# Shaping an antibody against ribosomal protein bS16

The starting design was an antibody Fv that lay across the strands of bS16, a small ribosomal subunit protein from Moorella thermoacetica, and reached onto a neighbouring helix.

Target sequence: MATKIRLKRMGAKKAPFYRLVVADSRSPRDGRVVEEIGYYNPVKQPVEIKVDEEKALHWLTTGAQPSETVRALLKKAGVWQKYIAAREAK

Starting design: VH: QITLKESGPTLVKPTQTLTLTCSFSGFSLSTLGVQVGWIRQPPGKALEWLALIYSDGRKYHTTSLKTRLTISKDTSKNQVVLTMTNMDPVDTATYYCARIDYRSGGSYYGADIWGQGTTVTVSS VL: ELVLTQPPSVSAAPGQKVTISCSGSSSKVENPSISWYQQLPGTAPKLLIYDNDRRPSGIPDRFSGSKSGTSATLGITGLQTGDEADYYCGTKDYNTSLEVFGGGTELTVL

In silico complex, binder last:
């Protein structure tokens, strides 16, 4: 488990905003970020989820482990279903 | 000290293929999260990313020029090479190589180190 | 197609403050990560601001960035004649995975 996909909270204000990041889990400070693959704005109406699908699929197929929250976001964006379909077709 | 330097021809004729080499030092393209690529700037005009190569070998190209661009790396030589086919006078520009390194700023976008650039003129 | 719009030029006297705006072409575009670059005459661009408001090491705090809605702003205080340059905003285009730049703003210090 060398890489994980997690949320990173951004912004200096009280409004939550998150980036979806790939991190090297072996780094001691929450893992070093190696790539940003999207963002999540939970306070926008409608809620905004943006995922770079090609990058997300690359990291998922090479074994990156998403957090529970990231997995839910990938499902809402339709990316998780494409990953499962690609994995099962092998 | 981190440096990047562009090399290649400064004058090419229309239809010729341009090959530019970025030679860099002070970092390795084998480091996860490091990217090197090419940006051009026509005289008096805005910057435009052309292509980008990741430490893991993934490549990205600007859509309008995808069929004309090839990017490759030689990690042992600290080099990244851009090839652009079928050159036209509108491709006259200064060409920069630049680095993106997520590790240094966490999760940010942007080219943090640039070469000095090389000006390429495409003329009959 | 993502387009970033900047004013073509701004000017101010030494010691004053100036701001440079950057806005997206679509009212629905809210990219959360804006970068700013300084290009001094005859030189390569230099990264000035990333992630809307972060400064790389070596950039003085008189350069600041902010973002509100679909618009981003570069602020420069205590203007110096050496700040005379072109300034570009940039943001990631998630369709191409490459950065898109604004058209640039020429700052004149008089």
């Amino acid at each position: 488990m060398a890489t994980k996909i997690r949320l990173k909270r951004m912004g200096a204000k009280k409004a939550p905003f998150y980036r979806l990041v790939v991190a090297d889990s072996r780094s001691p400070r929450d893992g070093r970020v190696v790539e940003e693959i999207g963002y999540y704005n939970p306070v926008k109406q409608p809620v905004e989820i943006k995922v770079d699908e090609e990058k997300a699929l690359h990291w998922l197929t090479t074994g990156a482990q998403p957090s529970e929250t990231v997995r839910a976001l990938l499902k809402k964006a339709g990316v998780w279903q494409k990953y499962i379909a690609a994995r099962e077709a092998k | 000290q981190i440096t990047l330097k562009e090399s290649g021809p400064t004058l090419v004729k229309p239809t010729q293929t341009l090959t530019l080499t970025c030679s860099f030092s002070g970092f390795s393209l084998s480091t996860l999260g490091v990217q090197v690529g090419w940006i051009r700037q026509p005289p008096g005009k805005a910057l435009e990313w052309l292509a980008l190569i990741y430490s893991d070998g993934r490549k990205y190209h600007t859509t309008s020029l995808k069929t004309r661009l090839t990017i490759s790396k030689d990690t042992s030589k600290n080099q990244v090479v851009l090839t652009m086919t079928n050159m036209d006078p509108v491709d006259t520009a200064t060409y920069y190589c630049a680095r993106i390194d997520y590790r240094s700023g966490g999760s940010y976008y942007g080219a943090d180190i640039w070469g000095q650039g090389t000006t390429v003129t495409v003329s009959s | 197609e993502l387009v970033l719009t900047q004013p073509p030029s701004v000017s101010a006297a030494p010691g004053q403050k100036v701001t440079i705006s950057c806005s997206g072409s679509s009212s629905k575009v809210e990219n959360p990560s804006i970068s700013w670059y300084q290009q001094l005459p005859g030189t390569a661009p230099k990264l000035l601001i990333y992630d809307n408001d972060r400064r790389p090491s070596g950039i003085p705090d008189r350069f600041s960035g902010s973002k509100s809605g679909t618009s981003a702003t570069l602020g420069i205080t205590g203007l110096q004649t050496g700040d005379e340059a072109d300034y570009y905003c940039g943001t990631k285009d998630y369709n191409t995975s490459l950065e898109v730049f604004g058209g640039g703003t020429e700052l004149t210090v008089l």

Residues are numbered sequentially along each chain. Binder residues are marked VH or VL, and unmarked residues belong to the target. All structures and binding outcomes were computed from modelled interfaces, and none was measured.

VH L32 rested against V34 and W59, VH R58 formed a salt bridge with E35, and VH Y102 and VH Y109 covered the strand from V34 to E36. VL Y94 lay over G38, Y39 and K50, while salt bridges joined VL E30 to K44, VL D51 to R19 and VL K92 to D52.

## 1. VH Y108->I/VL E30->D

This candidate replaced VH Y108, which had no stable contact, and shortened VL E30, which paired with K44 near the acidic E48. Predicted binding was essentially unchanged, so the start remained the running best. VL D30 added backbone hydrogen bonds to Y39 and E48 but kept the same attraction and repulsion, and VH I108 found no partner.

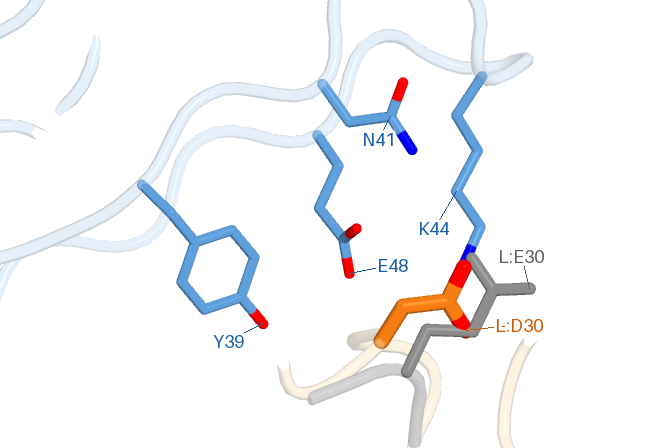
VL E30->D beside Y39, N41, K44 and E48, with the old side chain gray, the new one orange and target residues blue. The close-ups each come from a single predicted structure, whose polar contacts are dashed; some don't hold up in repeat predictions, and the text doesn't count them.

## 2. VL K28->D/VL N95->D

Aspartates replaced VL K28, which grazed K44, and VL N95, which grazed K50. The candidate ranked slightly better and became the running best. VL D95 formed a salt bridge with K50, while VL D28 made no lasting contact. Either substitution may have suited the nearby lysines by making the binder more negative.

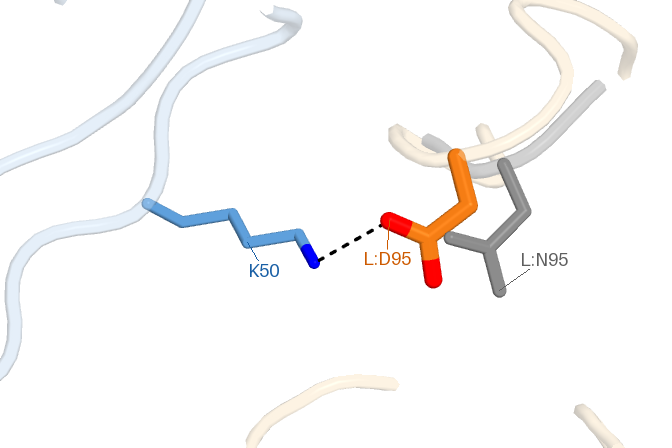
VL N95->D beside K50.

## 3. VH G105->S/VL D28->N/VL N31->G

Before these substitutions, VH G105 brushed K8 and VL D28 had no partner. VL N31 lay against F17 and Y39 and hydrogen-bonded to R19, Y39, N41 and E48. The combination came out ahead in the prediction and was kept. VH S105 gained a backbone hydrogen bond to K8, but VL G31 retained only glancing contacts, so the contacts do not readily explain the gain.

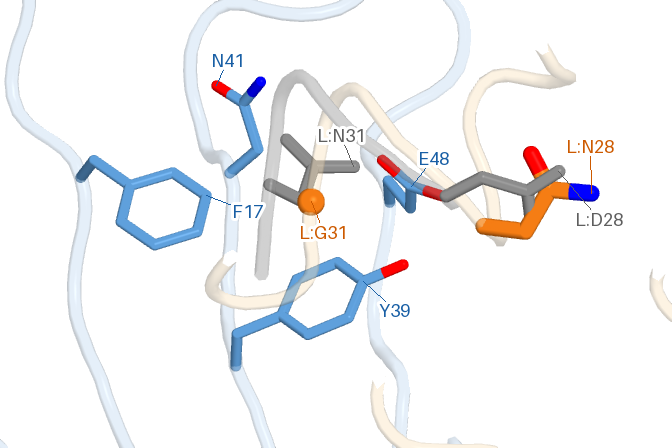
VL N31->G/VL D28->N with F17, Y39, N41 and E48.

## 4. VL G31->N/VL K92->Y

Asparagine returned in place of the lightly engaged VL G31, and tyrosine replaced VL K92, which by now bonded to E36 close to the positive K55. Predicted binding improved, and both substitutions were carried forward. VL N31 again met F17, R19, Y39 and E48, and VL Y92 hydrogen-bonded to D52 and K55, plausibly turning a repulsive neighbour into a partner.

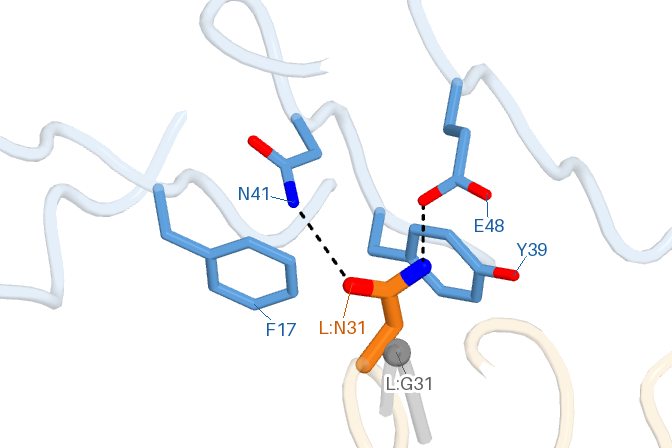
VL G31->N with F17, Y39, N41 and E48.

## 5. VH Y109->N/VL Y92->R

Two tyrosines were exchanged: VH Y109, which pressed against E36 and bonded to its backbone, and VL Y92, the partner of D52 and K55. The result underperformed in silico and was dropped. VH N109 lost hold of the target, while VL R92 reached the E36 backbone but put positive charge beside K55. Either could have been responsible.

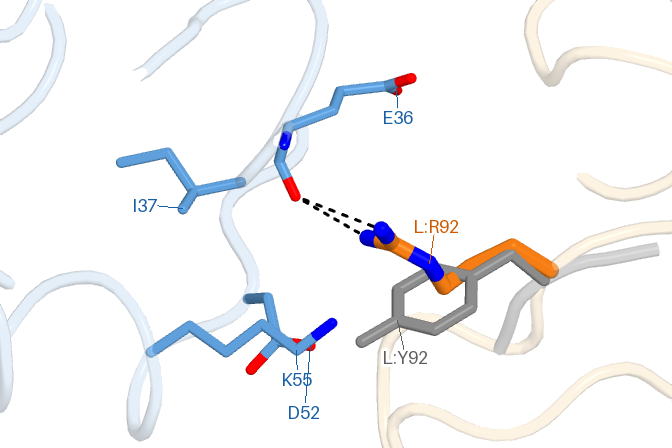
VL Y92->R with E36, I37, D52 and K55.

## 6. VL N31->F/VL P32->L/VL N52->D

Of the residues replaced here, VL N31 touched F17 and Y39 and bonded to R19 and E48, VL P32 skimmed R19, and VL N52 had no regular partner. The candidate ranked worse and was set aside. VL F31 met F17, Y39 and N41 without hydrogen bonds, and the other new residues made only faint contact. Lost polar interactions, including the bridge from VL E30 to K44, may explain the decline.

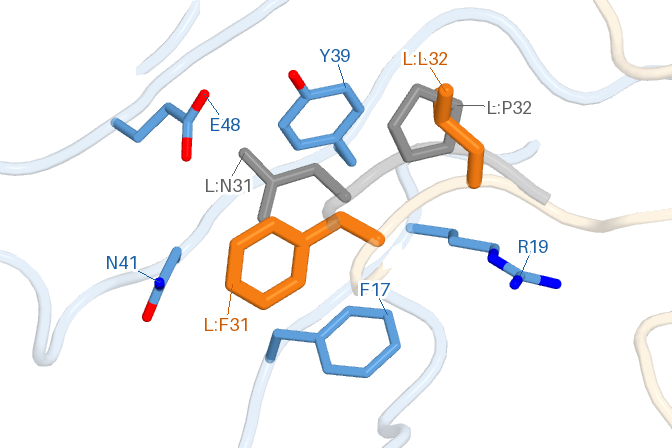
VL N31->F/VL P32->L with F17, R19, Y39, N41 and E48.

## 7. VL D95->N

VL D95, salt-bridged to K50, reverted to asparagine. The prediction hardly moved, and the running best kept its aspartate. VL N95 had no persistent contact, suggesting that the bridge was worth little, as is common where water competes for charged groups.

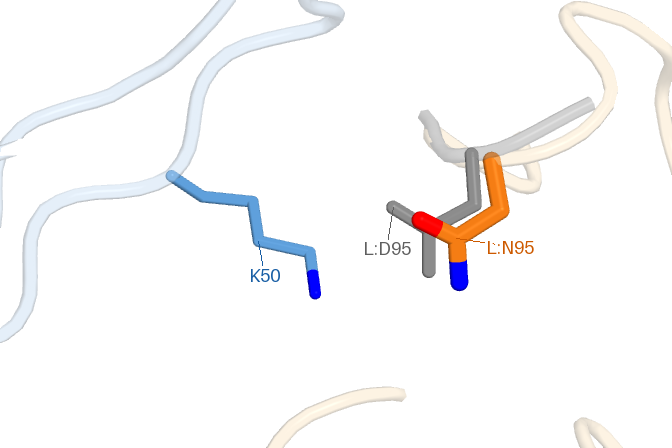
VL D95->N beside K50.

## 8. VL Y92->K

Lysine was put back in place of VL Y92, which hydrogen-bonded to D52 and K55. By the model, this candidate was less likely to bind, so tyrosine stayed. VL K92 bonded to the E36 backbone and again sat near the like charge of K55. This isolated reversal supports a contribution from tyrosine in candidate 4.

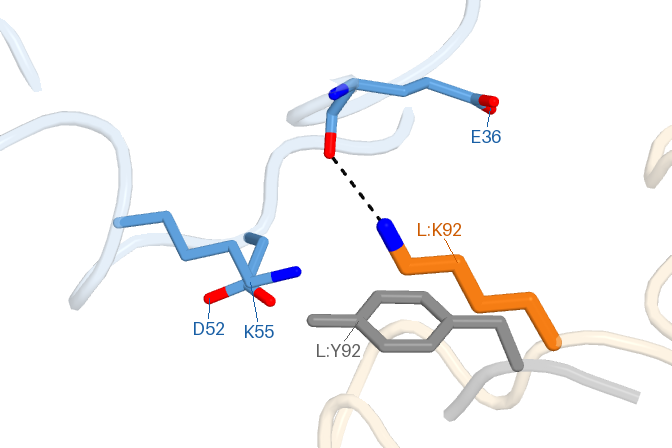
VL Y92->K with E36, D52 and K55.

## 9. VL P32->L

Leucine replaced VL P32, which only skimmed R19, this time with no accompanying substitution. It came out slightly ahead in the prediction and joined the running best. VL L32 merely brushed Y39, while VL Y92 settled against K55. Any benefit may have been indirect, through releasing proline's constraint on the loop.

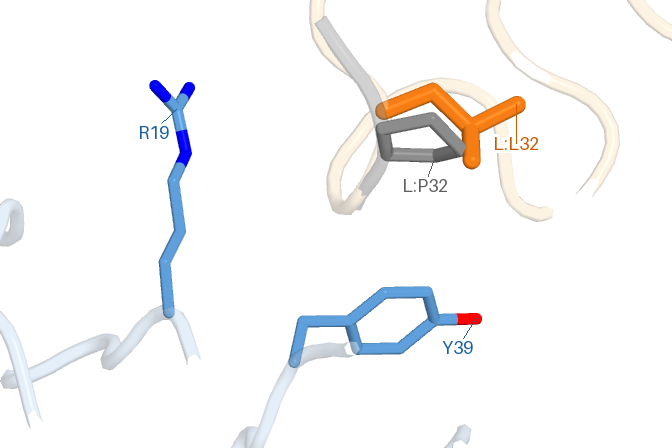
VL P32->L beside R19 and Y39.

## 10. VL N31->F

VL N31, lying against F17 and Y39 and hydrogen-bonding to N41 and E48, became phenylalanine. Predicted binding fell sharply, and asparagine was retained. VL F31 contacted F17, Y39 and N41, but its ring could not supply those hydrogen bonds. Because glycine had been tolerated in candidate 3, nonpolar bulk at a partly polar site probably mattered beyond the lost bonds.

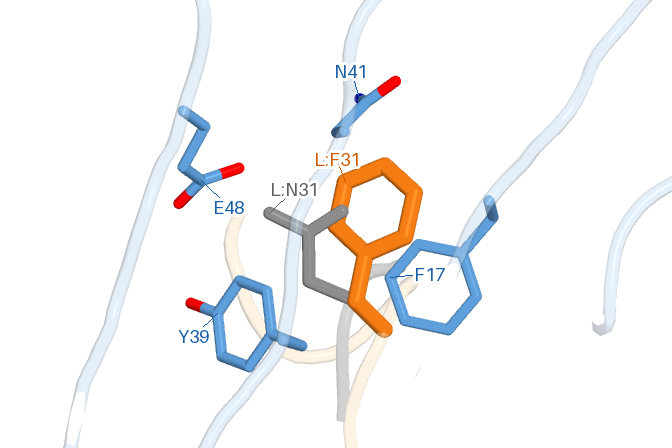
VL N31->F with F17, Y39, N41 and E48.

## 11. VH R103->G

Glycine replaced VH R103, which leaned on R32 despite their shared charge. The candidate ranked worse and was not kept. VH G103 only grazed G31, R32 and V33. Lost packing or a more flexible loop may have outweighed the relief from repulsion.

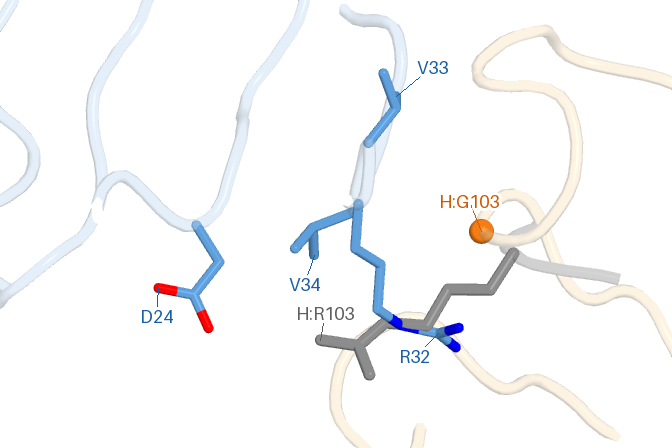
VH R103->G with D24, R32, V33 and V34.

## 12. VH Y102->M/VH S104->Q/VL Y94->K

Going in, VH Y102 covered V33 through E36, VH S104 had no stable contact, and VL Y94 spanned I37, G38, Y39, K50 and D52. The substituted design fell far behind in the prediction and was discarded. VH M102 held only V34 and E35, and neither VH Q104 nor VL K94 engaged the target. Losing broad aromatic packing is a likely cause, though the effects cannot be separated.

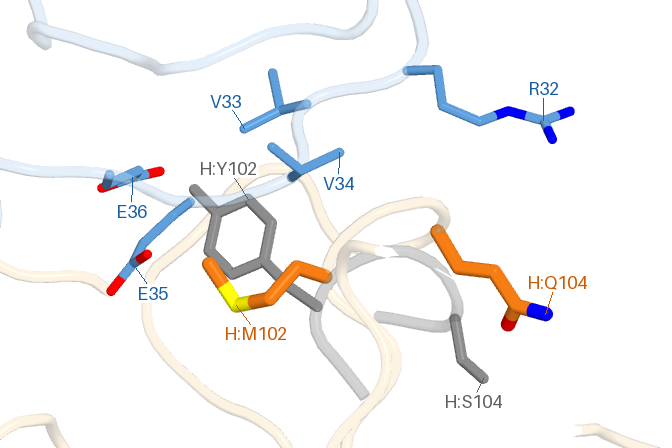
VH Y102->M/VH S104->Q with R32, V33, V34, E35 and E36.

## 13. VL Y92->R

Arginine was now tried alone in place of VL Y92, which bonded to D52 and K55 and rested on the latter. Predicted binding was reduced, leaving the running best as it was. VL R92 lost those interactions and sat near K55. As with lysine, positive charge seemed poorly suited to this spot.

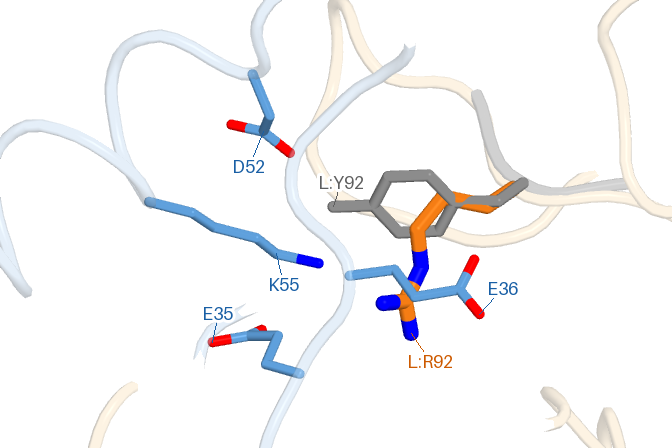
VL Y92->R with E35, E36, D52 and K55.

## 14. VH G33->W

VH G33, in faint contact with V34, became tryptophan. This slightly outperformed the running best in silico and was adopted. VH W33 itself still only brushed V34. Elsewhere, VH Y54 regained a hydrogen bond to E35 and VH Y108 met V33, but other contacts disappeared, leaving the reason unclear.

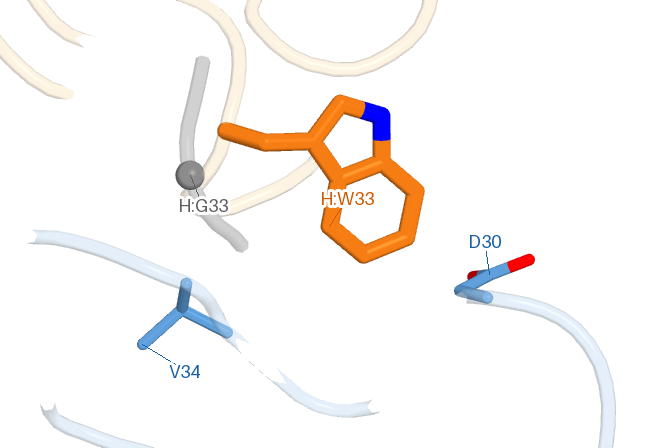
VH G33->W beside D30 and V34.

## 15. VH Y108->H/VL N52->Y/VL Y94->Q

These substitutions replaced VH Y108, now lying on V33, E35 and E36, VL N52, which grazed R19, and VL Y94, which bonded to E36 and covered its patch around Y39. The candidate ranked worse and was dropped. The binder shifted, with VH H108 along V33 through E36 and VL Y52 unengaged. VL Q94 kept the hydrogen bond but lost the packing, one possible cause among several.

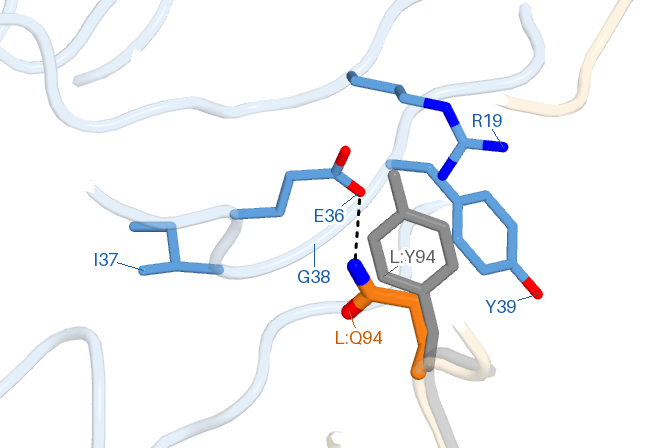
VL Y94->Q with R19, E36, I37, G38 and Y39, with the old binder laid onto the new pose.

## 16. VL S33->E

Glutamate replaced VL S33, which scarcely reached R19. The model made this design less likely to bind, and serine stayed. VL E33 formed salt bridges with K8 and R19, but the pose moved: VH L32 left W59, and VH Y54 lost its bonds to E35 and K55. The local gain apparently cost more elsewhere.

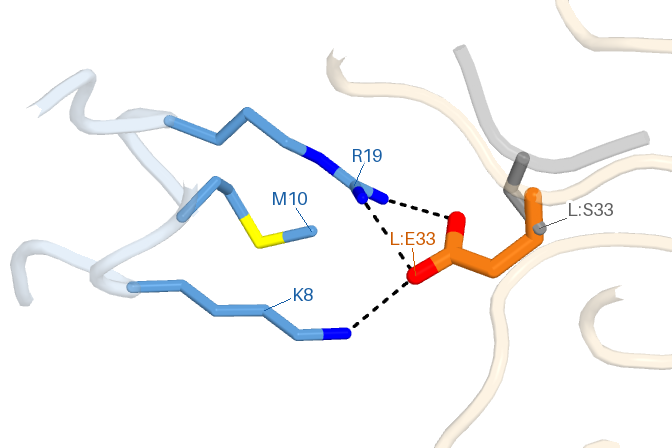
VL S33->E with K8, M10 and R19, with the old binder laid onto the new pose.

## 17. VH D56->N

VH D56, lightly touching H58, was swapped for its neutral counterpart. The candidate ranked far worse and was rejected. VH N56 brushed H58 and W59, while packing was lost between VH L32 and W59, VH Y60 and E54, and VH Y108 and V33. The residue's own contacts do not explain so large an effect, though its charge may have helped position the loop.

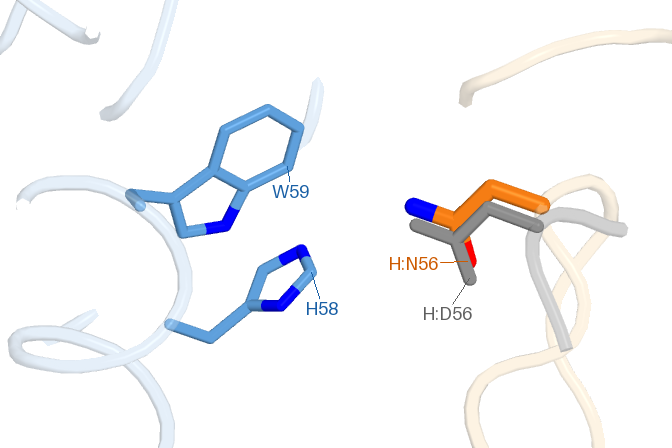
VH D56->N beside H58 and W59.

## 18. VL N31->I/VL L32->M/VL Y94->N

All three replaced residues bordered Y39: VL N31 also bonded to N41 and E48, VL L32 made only light contact, and VL Y94 stretched across to K50 and D52. Predicted binding was greatly reduced, and none of the substitutions was kept. VL M32 gained packing against R19 and Y39, but VL I31 lost the bonds to N41 and E48, and VL N94 no longer covered I37 or Y39. Both losses may have contributed.

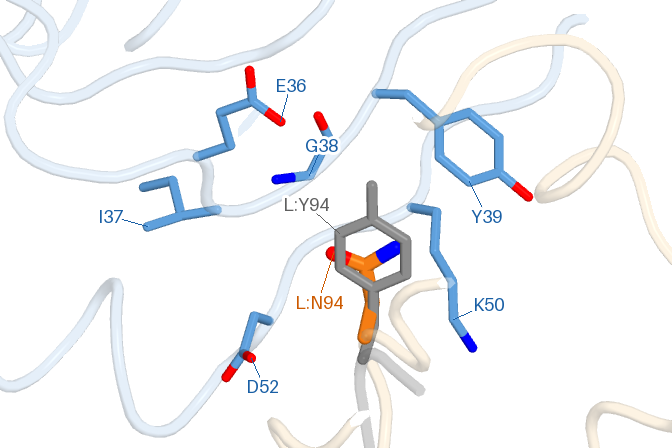
VL Y94->N with E36, I37, G38, Y39, K50 and D52.

## The final design and what bS16 wants

Candidate 14 was the best overall, ranking far better than the start with a confidently predicted interface. It carried VH G33->W/VH G105->S and VL K28->N/VL P32->L/VL K92->Y/VL N95->D.

Final design: VH: QITLKESGPTLVKPTQTLTLTCSFSGFSLSTLWVQVGWIRQPPGKALEWLALIYSDGRKYHTTSLKTRLTISKDTSKNQVVLTMTNMDPVDTATYYCARIDYRSSGSYYGADIWGQGTTVTVSS VL: ELVLTQPPSVSAAPGQKVTISCSGSSSNVENLSISWYQQLPGTAPKLLIYDNDRRPSGIPDRFSGSKSGTSATLGITGLQTGDEADYYCGTYDYDTSLEVFGGGTELTVL

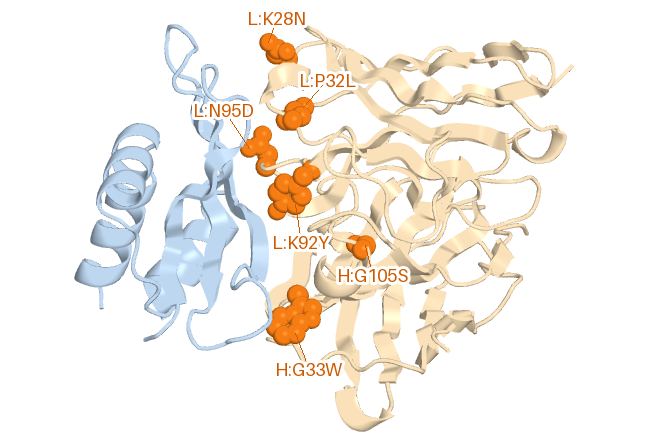
The final complex, with the target pale blue, the binder pale orange and side chains that differ from the start as orange spheres.

On VL, the predictions favor side chains that combine packing with hydrogen bonding. Single substitutions support VL Y92 beside D52 and K55, and the small, polar VL N31 among F17, Y39, N41 and E48. The broad ring of VL Y94 also appears valuable, although it was only replaced alongside other residues. Acidic VL E30, VL D51 and VL D95 paired with K44, R19 and K50, but the last bridge was dispensable in the model.

On VH, the predictions favor keeping the acidic VH D56, despite its slight contact, and the long VH R103, which ended up paired with D30. VH L32, VH Y54, VH R58, VH Y60 and VH Y108 covered V33 through E36 and the helix with hydrophobic, aromatic and charged groups, though none was tested alone.

The predictions argue against positive charge at VL 92, bulky hydrophobes at VL 31, stripping away well-packed tyrosines, and new salt bridges that come at the expense of the binder's seat on the helix.